An arginine marks one edge of a largely hydrophobic patch on this target, an IclR-like helix-turn-helix domain-containing protein from Actinomycetes. The starting design, a 70-residue minibinder, meets it with a glutamate and lays two helices across the patch. All structures and binding outcomes here are computed predictions, not measurements.

Target: MSLAECPPERRASLLLFGNRHKLELMAAFAQAEDGRVNLSDLAHEQGVPASVYYAPVNDLLRAGLVEKLPRQLPERRRWYRRSDSSVWPCVRALAVELSTIEVKAS

Starting binder: SSEEEEEEEEELMKELKKARKRFEEIMAMFEFIMSTGGSADAEILKKIAEELMREFIKEVIELLKKLAEQ

Backbone model:
Amino acid sequence: MSLAECPPERRASLLLFGNRHKLELMAAFAQAEDGRVNLSDLAHEQGVPASVYYAPVNDLLRAGLVEKLPRQLPERRRWYRRSDSSVWPCVRALAVELSTIEVKAS
Amino acid sequence: SSEEEEEEEEELMKELKKARKRFEEIMAMFEFIMSTGGSADAEILKKIAEELMREFIKEVIELLKKLAEQ
Repeated sequence: MSLAECPPERRASLLLFGNRHKLELMAAFAQAEDGRVNLSDLAHEQGVPASVYYAPVNDLLRAGLVEKLPRQLPERRRWYRRSDSSVWPCVRALAVELSTIEVKAS
Repeated sequence: SSEEEEEEEEELMKELKKARKRFEEIMAMFEFIMSTGGSADAEILKKIAEELMREFIKEVIELLKKLAEQ
């Protein structure tokens, strides 16, 4: 089964969270070792422009689920970190289930 | 039968729309709490919103499993 034939993560993200890229962004925060995410690095890994993450990261910032980290020169890129909310272990479980579902469907 | 499969897909889409509305409501709770500043009442509301989000994510996992079987 090709990726185009599965319900892709991005279709599910749109239906459930209202944004094609919100689910993968939340999963990245939940799975990041120190909870830190750089949007440019994520975009490169996912094959998309970094701008697709601006709206969903702003949603998470407004909710207090994510925070901006101070920029420390010479680092120009903005880093974000997940909060200590008890929501994040559940998001991590969701990310694990997504990986399991994709392997099983393949 | 084909009619039964269409009814199941219709019900799944209705479940997804309900879930999205609930997600939006929970996110609005978090935003409201953030806008009020820190207080003991805000901390209680935050724990409630977190519990609602955890329950929502459990439902999302089940909905994704159903969606993958389609």

Substitutions are always in the binder. Each mutant is built from and compared with the template, the best design so far.

## Mutant 1: F23W, R54K, I57T

Phe23 rests against target Phe17 and Lys22, Arg54 hydrogen-bonds to target Ser86, and Ile57 covers target Cys90, Val91 and Leu94. The mutant scores level with the template, which stays. Trp23 trades Lys22 for target Met26, Lys54 drops the hydrogen bond, and Thr57 lets go of Val91. New packing elsewhere may offset the losses.

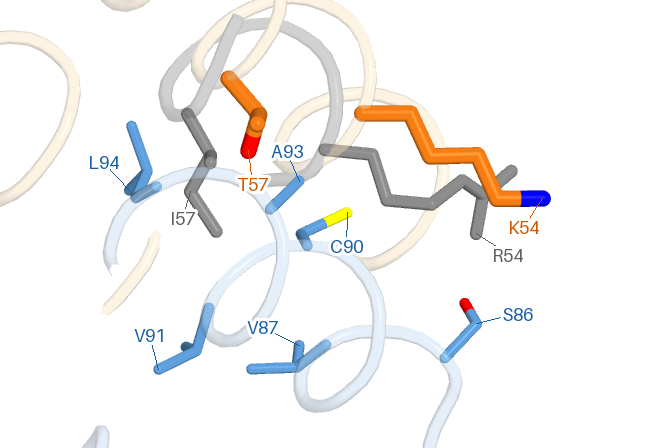
I57T and R54K beside target Ser86, Cys90, Val91 and Leu94, with old side chains gray, new ones orange and target residues blue. These views use one predicted model apiece and draw its polar contacts as dashes; some don't hold up in repeat predictions, and the text doesn't count them.

## Mutant 2: M34S, E50Y, L64A

Met34 lies on target Ala63 and Gly64, Glu50 hydrogen-bonds to target Ser85 and Ser86, and Leu64 touches target Leu16 and Leu98. This combination scores far below the template, and no reliable complex is predicted. Shrinking two hydrophobic side chains while replacing a hydrogen-bonding carboxylate may remove too much at once.

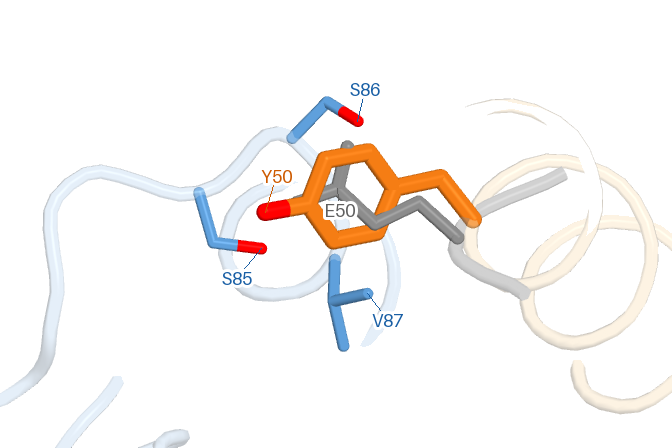
E50Y near target Ser85, Ser86 and Val87.

## Mutant 3: E31L, M34Q, M53I

Glu31 forms the salt bridge with target Arg62, Met34 covers target Ala63 and Gly64, and Met53 meets target Val87. The result falls far below the template. Leu31 still touches Arg62 but cannot pair with its charge, Gln34 only grazes the surface, and Ile53 keeps Val87. The lost salt bridge is a plausible cause, though it is not isolated.

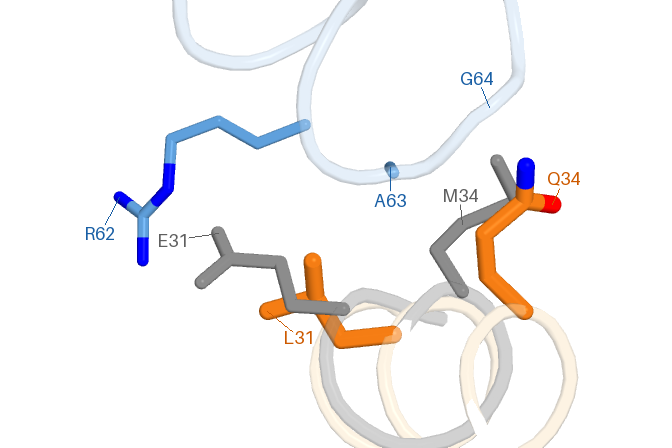
M34Q and E31L beside target Arg62, Ala63 and Gly64.

## Mutant 4: L16R, R54F, I61H

Binder Leu16 meets the target's own Leu16, Arg54 bonds to target Ser86, and Ile61 sits on target Ala93, Leu94 and Glu97. Scoring far below the template, the mutant has no dependable docked structure. Polar side chains now face target leucines, and phenylalanine cannot keep the serine hydrogen bond; any of these could hurt.

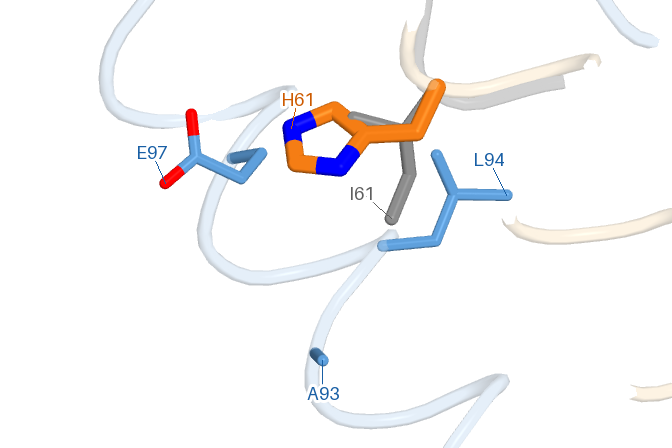
I61H near target Ala93, Leu94 and Glu97.

## Mutant 5: F23L, K65H, L67F

Phe23 contacts target Phe17 and Lys22, Lys65 brushes target Glu97 and Ile101, and Leu67 has no lasting contact. The mutant lands far below the template. His65 hydrogen-bonds to Glu97 and leans on Ile101, Phe67 skims target Arg11, and Leu23 retains only Phe17. Tryptophan also gave up Lys22 without an overall penalty, so losing the aromatic ring at 23 or adding one at 67 seems a likelier explanation.

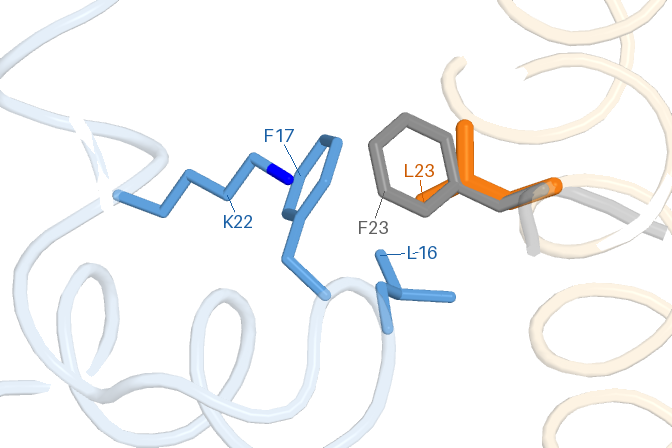
F23L beside target Leu16, Phe17 and Lys22.

## Mutant 6: E50Y, L64F, L67R

Glu50 bonds to target Ser85 and Ser86, Leu64 lies against target Leu16 and Leu98, and Leu67 makes no consistent contact. Together the substitutions score far below the template. Tyr50 loses the hydrogen bonds, and Arg67 finds no partner. Phe64 reaches target Ile101, but binder Ile57 leaves target Leu94, hinting that the bulky ring props the helix away.

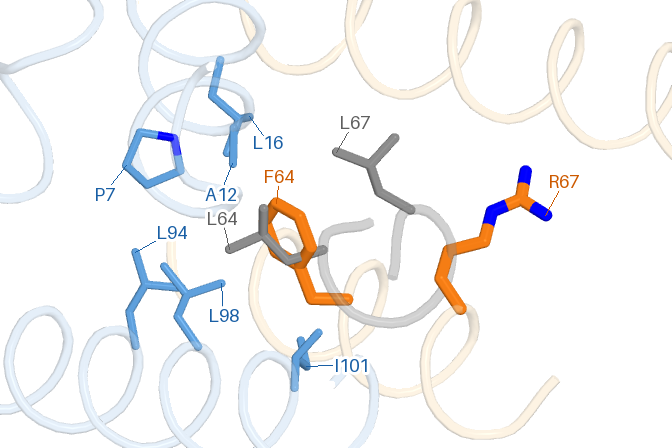
L64F and L67R near target Ala12, Leu16, Leu94, Leu98 and Ile101.

## Mutant 7: A68M

Ala68, near the binder's C-terminus, just grazes target Ile101. The mutant scores above the template and replaces it. Met68 reaches target Pro8, Leu98 and Ile101, while binder Leu64 picks up target Leu94 and Leu67 settles on target Leu15. The long, flexible side chain probably fills hydrophobic space that alanine leaves empty, securing this end of the helix.

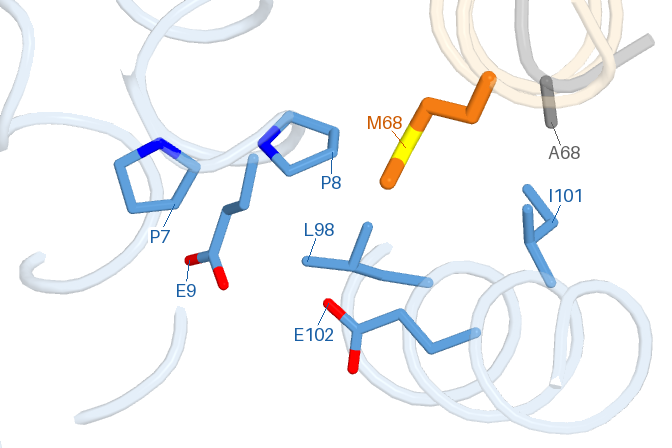
A68M among target Pro8, Glu9, Leu98 and Ile101.

## Mutant 8: L16V, M53G, L64V

Binder Leu16 touches target Leu15 and Leu16, Met53 rests on target Val87, and Leu64 contacts target Leu16 and Leu94. This mutant scores above the template, so all three substitutions carry forward. Val16 keeps its partners, Gly53 hardly reaches Val87, and Val64 sits on target Leu94 and Leu98. Binder Glu50, Arg54 and Lys58 gain packing, although Val60 and Met68 lose some. Smaller side chains may let the helices seat more closely, but none can be credited individually.

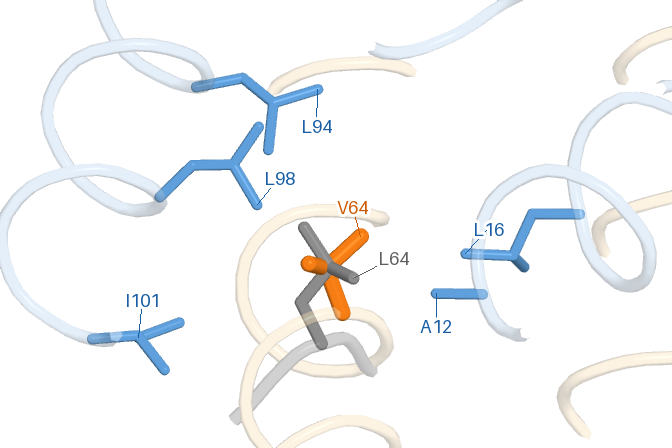
L64V among target Leu16, Leu94 and Leu98.

## Mutant 9: F30H, K46E, I61V

Phe30 covers target Ala63 and Leu65, Lys46 has no regular partner, and Ile61 touches target Leu94 and Glu97. The score comes in below the template's. Glu46 stays unengaged and Val61 keeps both contacts, but His30 loses Leu65, and binder Glu50 loses its hydrogen bond to target Ser85. The smaller, more polar ring is probably a poor match for this hydrophobic spot.

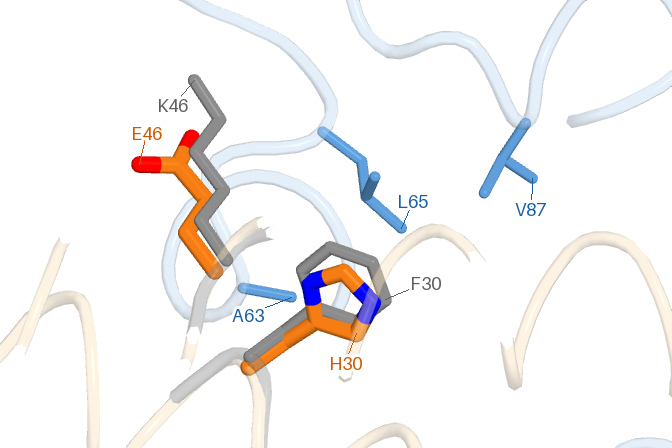
F30H and K46E, with target Ala63, Leu65 and Val87.

## Mutant 10: K46E

Lys46, which makes no persistent target contact, now changes alone. Mutant and template score about the same, and the template stays. Glu46 has no partner either, which likely explains why reversing the charge matters so little.

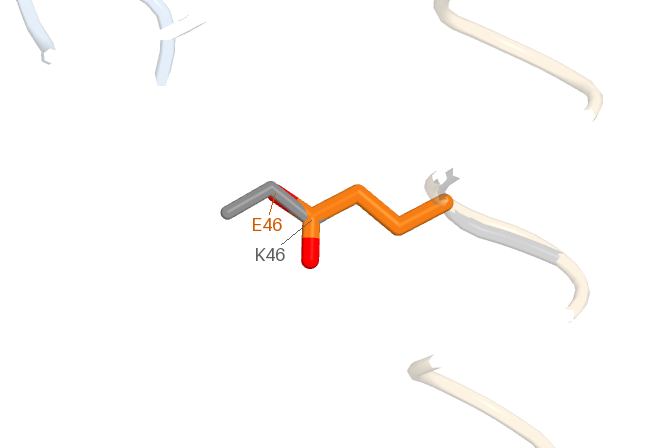
K46E, with no target residue close enough to draw.

## Mutant 11: F23W

Phe23 lies against target Phe17 and Lys22. With tryptophan there, the design scores on a par with the template and is not adopted. Trp23 keeps Phe17 and exchanges Lys22 for target Met26, while binder Ile57 also reaches Phe17. Either aromatic side chain seems to serve.

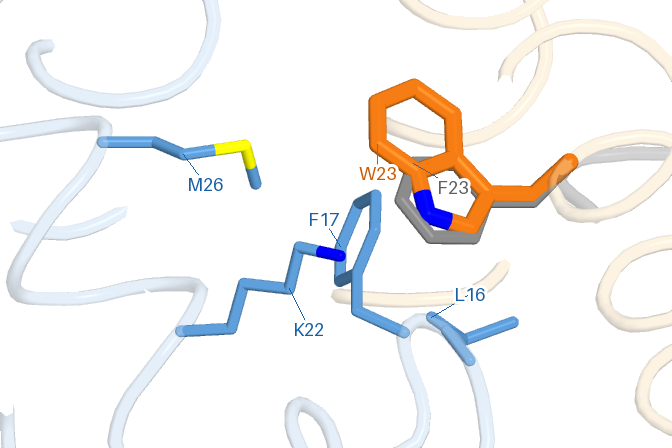
F23W beside target Phe17, Lys22 and Met26.

## Mutant 12: L12V, E31R, A49L

Leu12 and Ala49 have no stable target contacts, while Glu31 pairs with target Arg62 and touches target Ala63. The mutant scores far below the template and cannot be placed with confidence. Arg31 would face another positive charge, making repulsion the leading suspect, although the other substitutions could contribute.

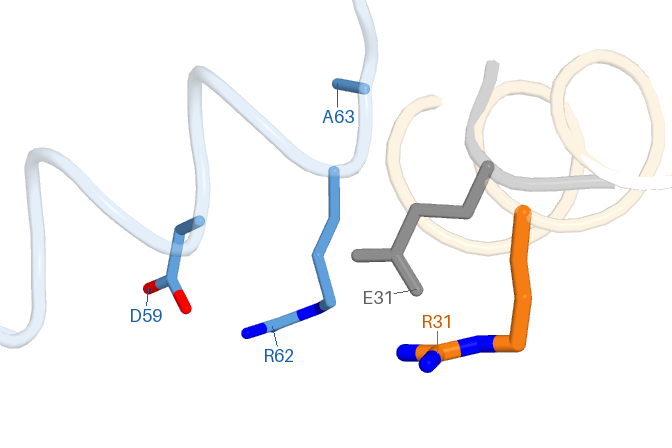
E31R, laid onto the template's pose, near target Asp59, Arg62 and Ala63.

## Mutant 13: M34R

Met34 rests on target Ala63 and Gly64. The substitution scores neither clearly above nor below the template, which is kept. Arg34 only skims the target from Leu61 to Gly64. Close packing here appears dispensable, which points suspicion in mutant 3 further toward E31L.

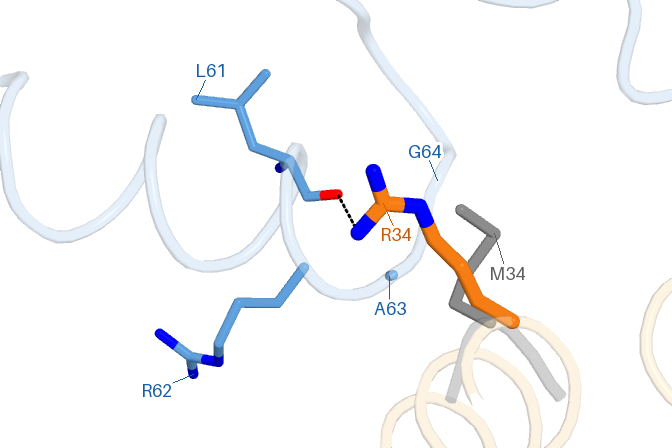
M34R beside target Leu61, Arg62, Ala63 and Gly64.

## Mutant 14: R20V, E31K, R54A

Arg20 hydrogen-bonds to the backbone of target Leu14 and lies along target Leu16, Phe17 and Gly18. Glu31 pairs with target Arg62, and Arg54 bonds to target Ser86. The trio scores far below the template, leaving the binding mode uncertain. Valine and alanine cannot make those side-chain hydrogen bonds, and lysine would likely repel Arg62, so blame cannot be divided.

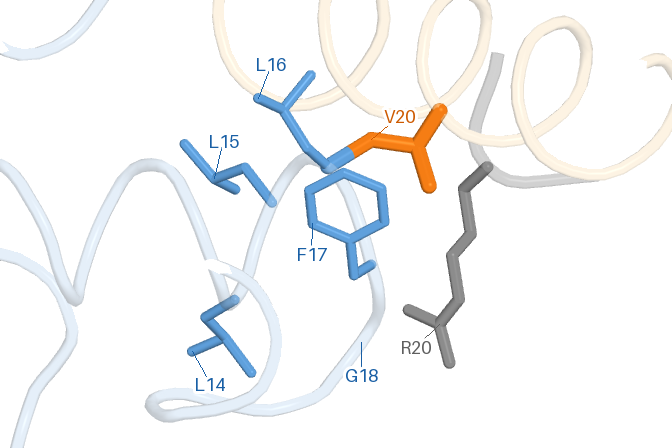
R20V near target Leu14, Leu16, Phe17 and Gly18.

## Mutant 15: R20Y, M27I, I61M

Arg20 holds the backbone of target Leu14, Met27 covers target Ala63 and Leu65, and Ile61 meets target Leu94 and Glu97. The design ends up far below the template, with no trustworthy placement. Tyrosine may be unable to reproduce arginine's reach and hydrogen bonding, though the reshaped hydrophobic side chains could also be responsible.

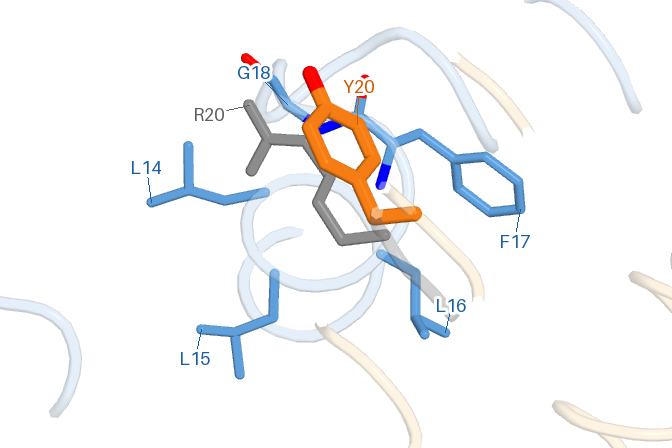
R20Y, overlaid on the template's pose, near target Leu14, Leu16, Phe17 and Gly18.

## Mutant 16: I61V

Ile61 sits against target Leu94 and Glu97. Valine scores much the same, leaving the template unchanged. It keeps both contacts, so the extra carbon seems unnecessary. With K46E also neutral alone, F30H becomes the likeliest cause of the drop in mutant 9.

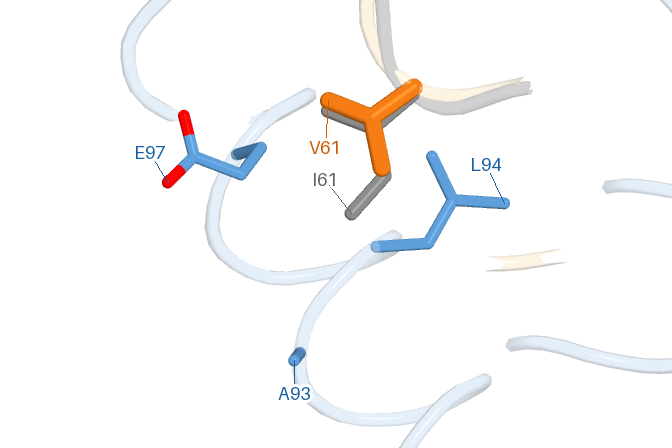
I61V beside target Ala93, Leu94 and Glu97.

## Mutant 17: L67Y

In the current template, Leu67 nestles against target Ala12, Leu15 and Leu16. This one substitution sends the score far below the template's, and no convincing complex emerges. Tyrosine's rigid ring and polar tip probably do not fit the small hydrophobic surface that leucine covers.

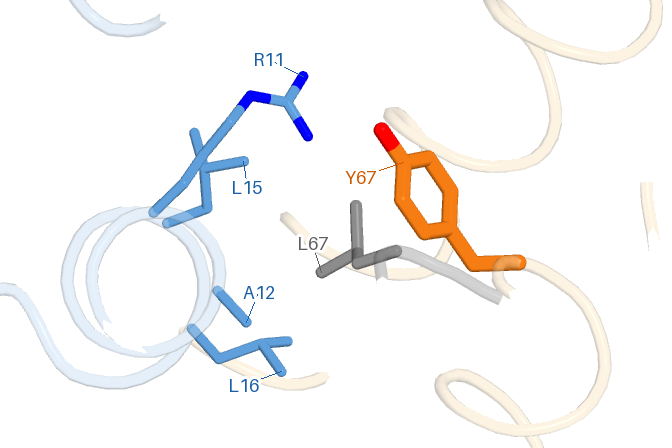
L67Y, superimposed on the template's pose, near target Arg11, Ala12, Leu15 and Leu16.

## Mutant 18: F30L, F56D, L67G

Phe30 covers target Ala63 and Leu65, Phe56 touches target Phe17, and Leu67 contacts target Ala12, Leu15 and Leu16. The mutant scores far below the template, and its position on the target is unresolved. All three changes remove hydrophobic surface, aspartate puts a charge beside an aromatic ring, and glycine may loosen the helix.

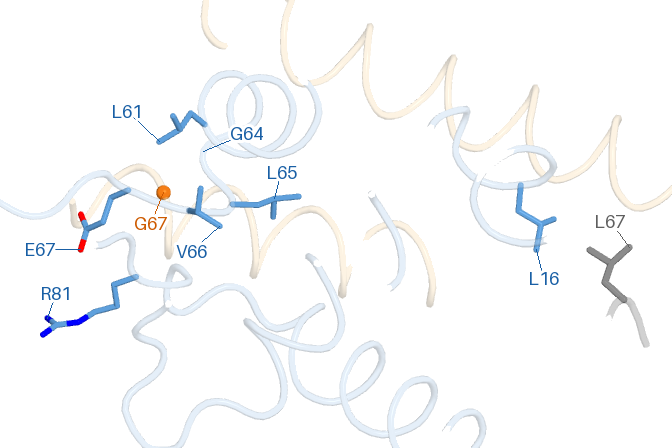
L67G, laid onto the template's pose, with target residues including Leu16, Leu61 and Leu65.

## Mutant 19: A49L

Ala49 makes no sustained contact with the target. The mutant's score roughly matches the template's, so it is not taken up. Leu49 finds no partner either. Binder Phe56 leaves target Phe17 and Lys65 loses a salt bridge with target Glu97, at no evident cost. This neutral result makes E31R a stronger suspect in mutant 12, though L12V is never tested alone.

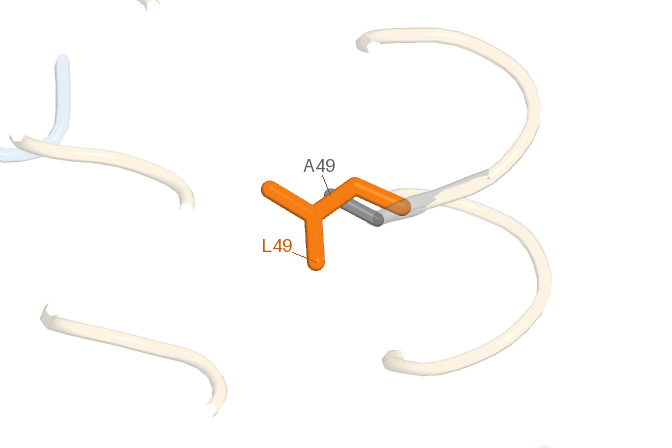
A49L, with no target residue near enough to show.

## What the target wants

The best design is mutant 8, which carries L16V, M53G, L64V and A68M. It scores above the starting binder, and its interface is predicted with confidence.

Final binder: SSEEEEEEEEELMKEVKKARKRFEEIMAMFEFIMSTGGSADAEILKKIAEELGREFIKEVIELVKKLMEQ

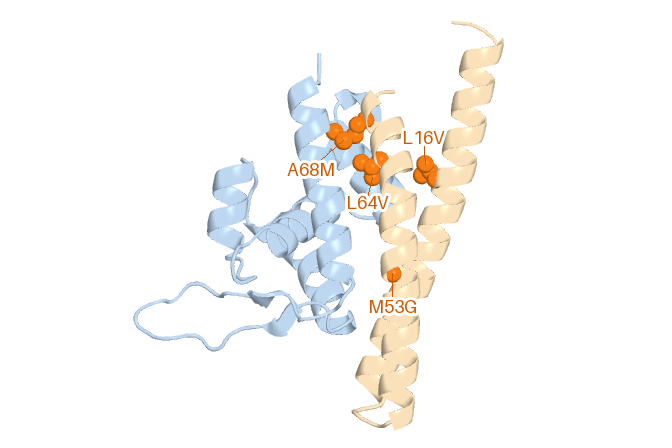
The final complex, with the target pale blue, the binder pale orange and side chains that differ from the start as orange spheres.

The predictions favor a hydrophobic face with carefully sized side chains. The clearest single gain is methionine at binder position 68, reaching toward target Pro8 and Ile101. Leucine at 67 suits target Ala12, Leu15 and Leu16, where tyrosine is strongly disfavored. Valines at 16 and 64 fit the target's leucines, at least alongside glycine at 53, and position 61 accepts isoleucine or valine. An aromatic residue at 23 serves target Phe17, while Met27 and Phe30 cover target Ala63 and Leu65.

Around that face, the predictions favor keeping binder Glu31 opposite target Arg62, Arg20 at the backbone of target Leu14, and Glu50 and Arg54 by target Ser85 and Ser86. That evidence comes from combined substitutions, and lysine at 54 is tolerated in one of them. Binder positions 34, 46 and 49 leave room for variation. The changes to avoid, as far as the models show, are a positive charge at 31, large rings at 64 or 67, and polar side chains at 16, 30, 56 or 61.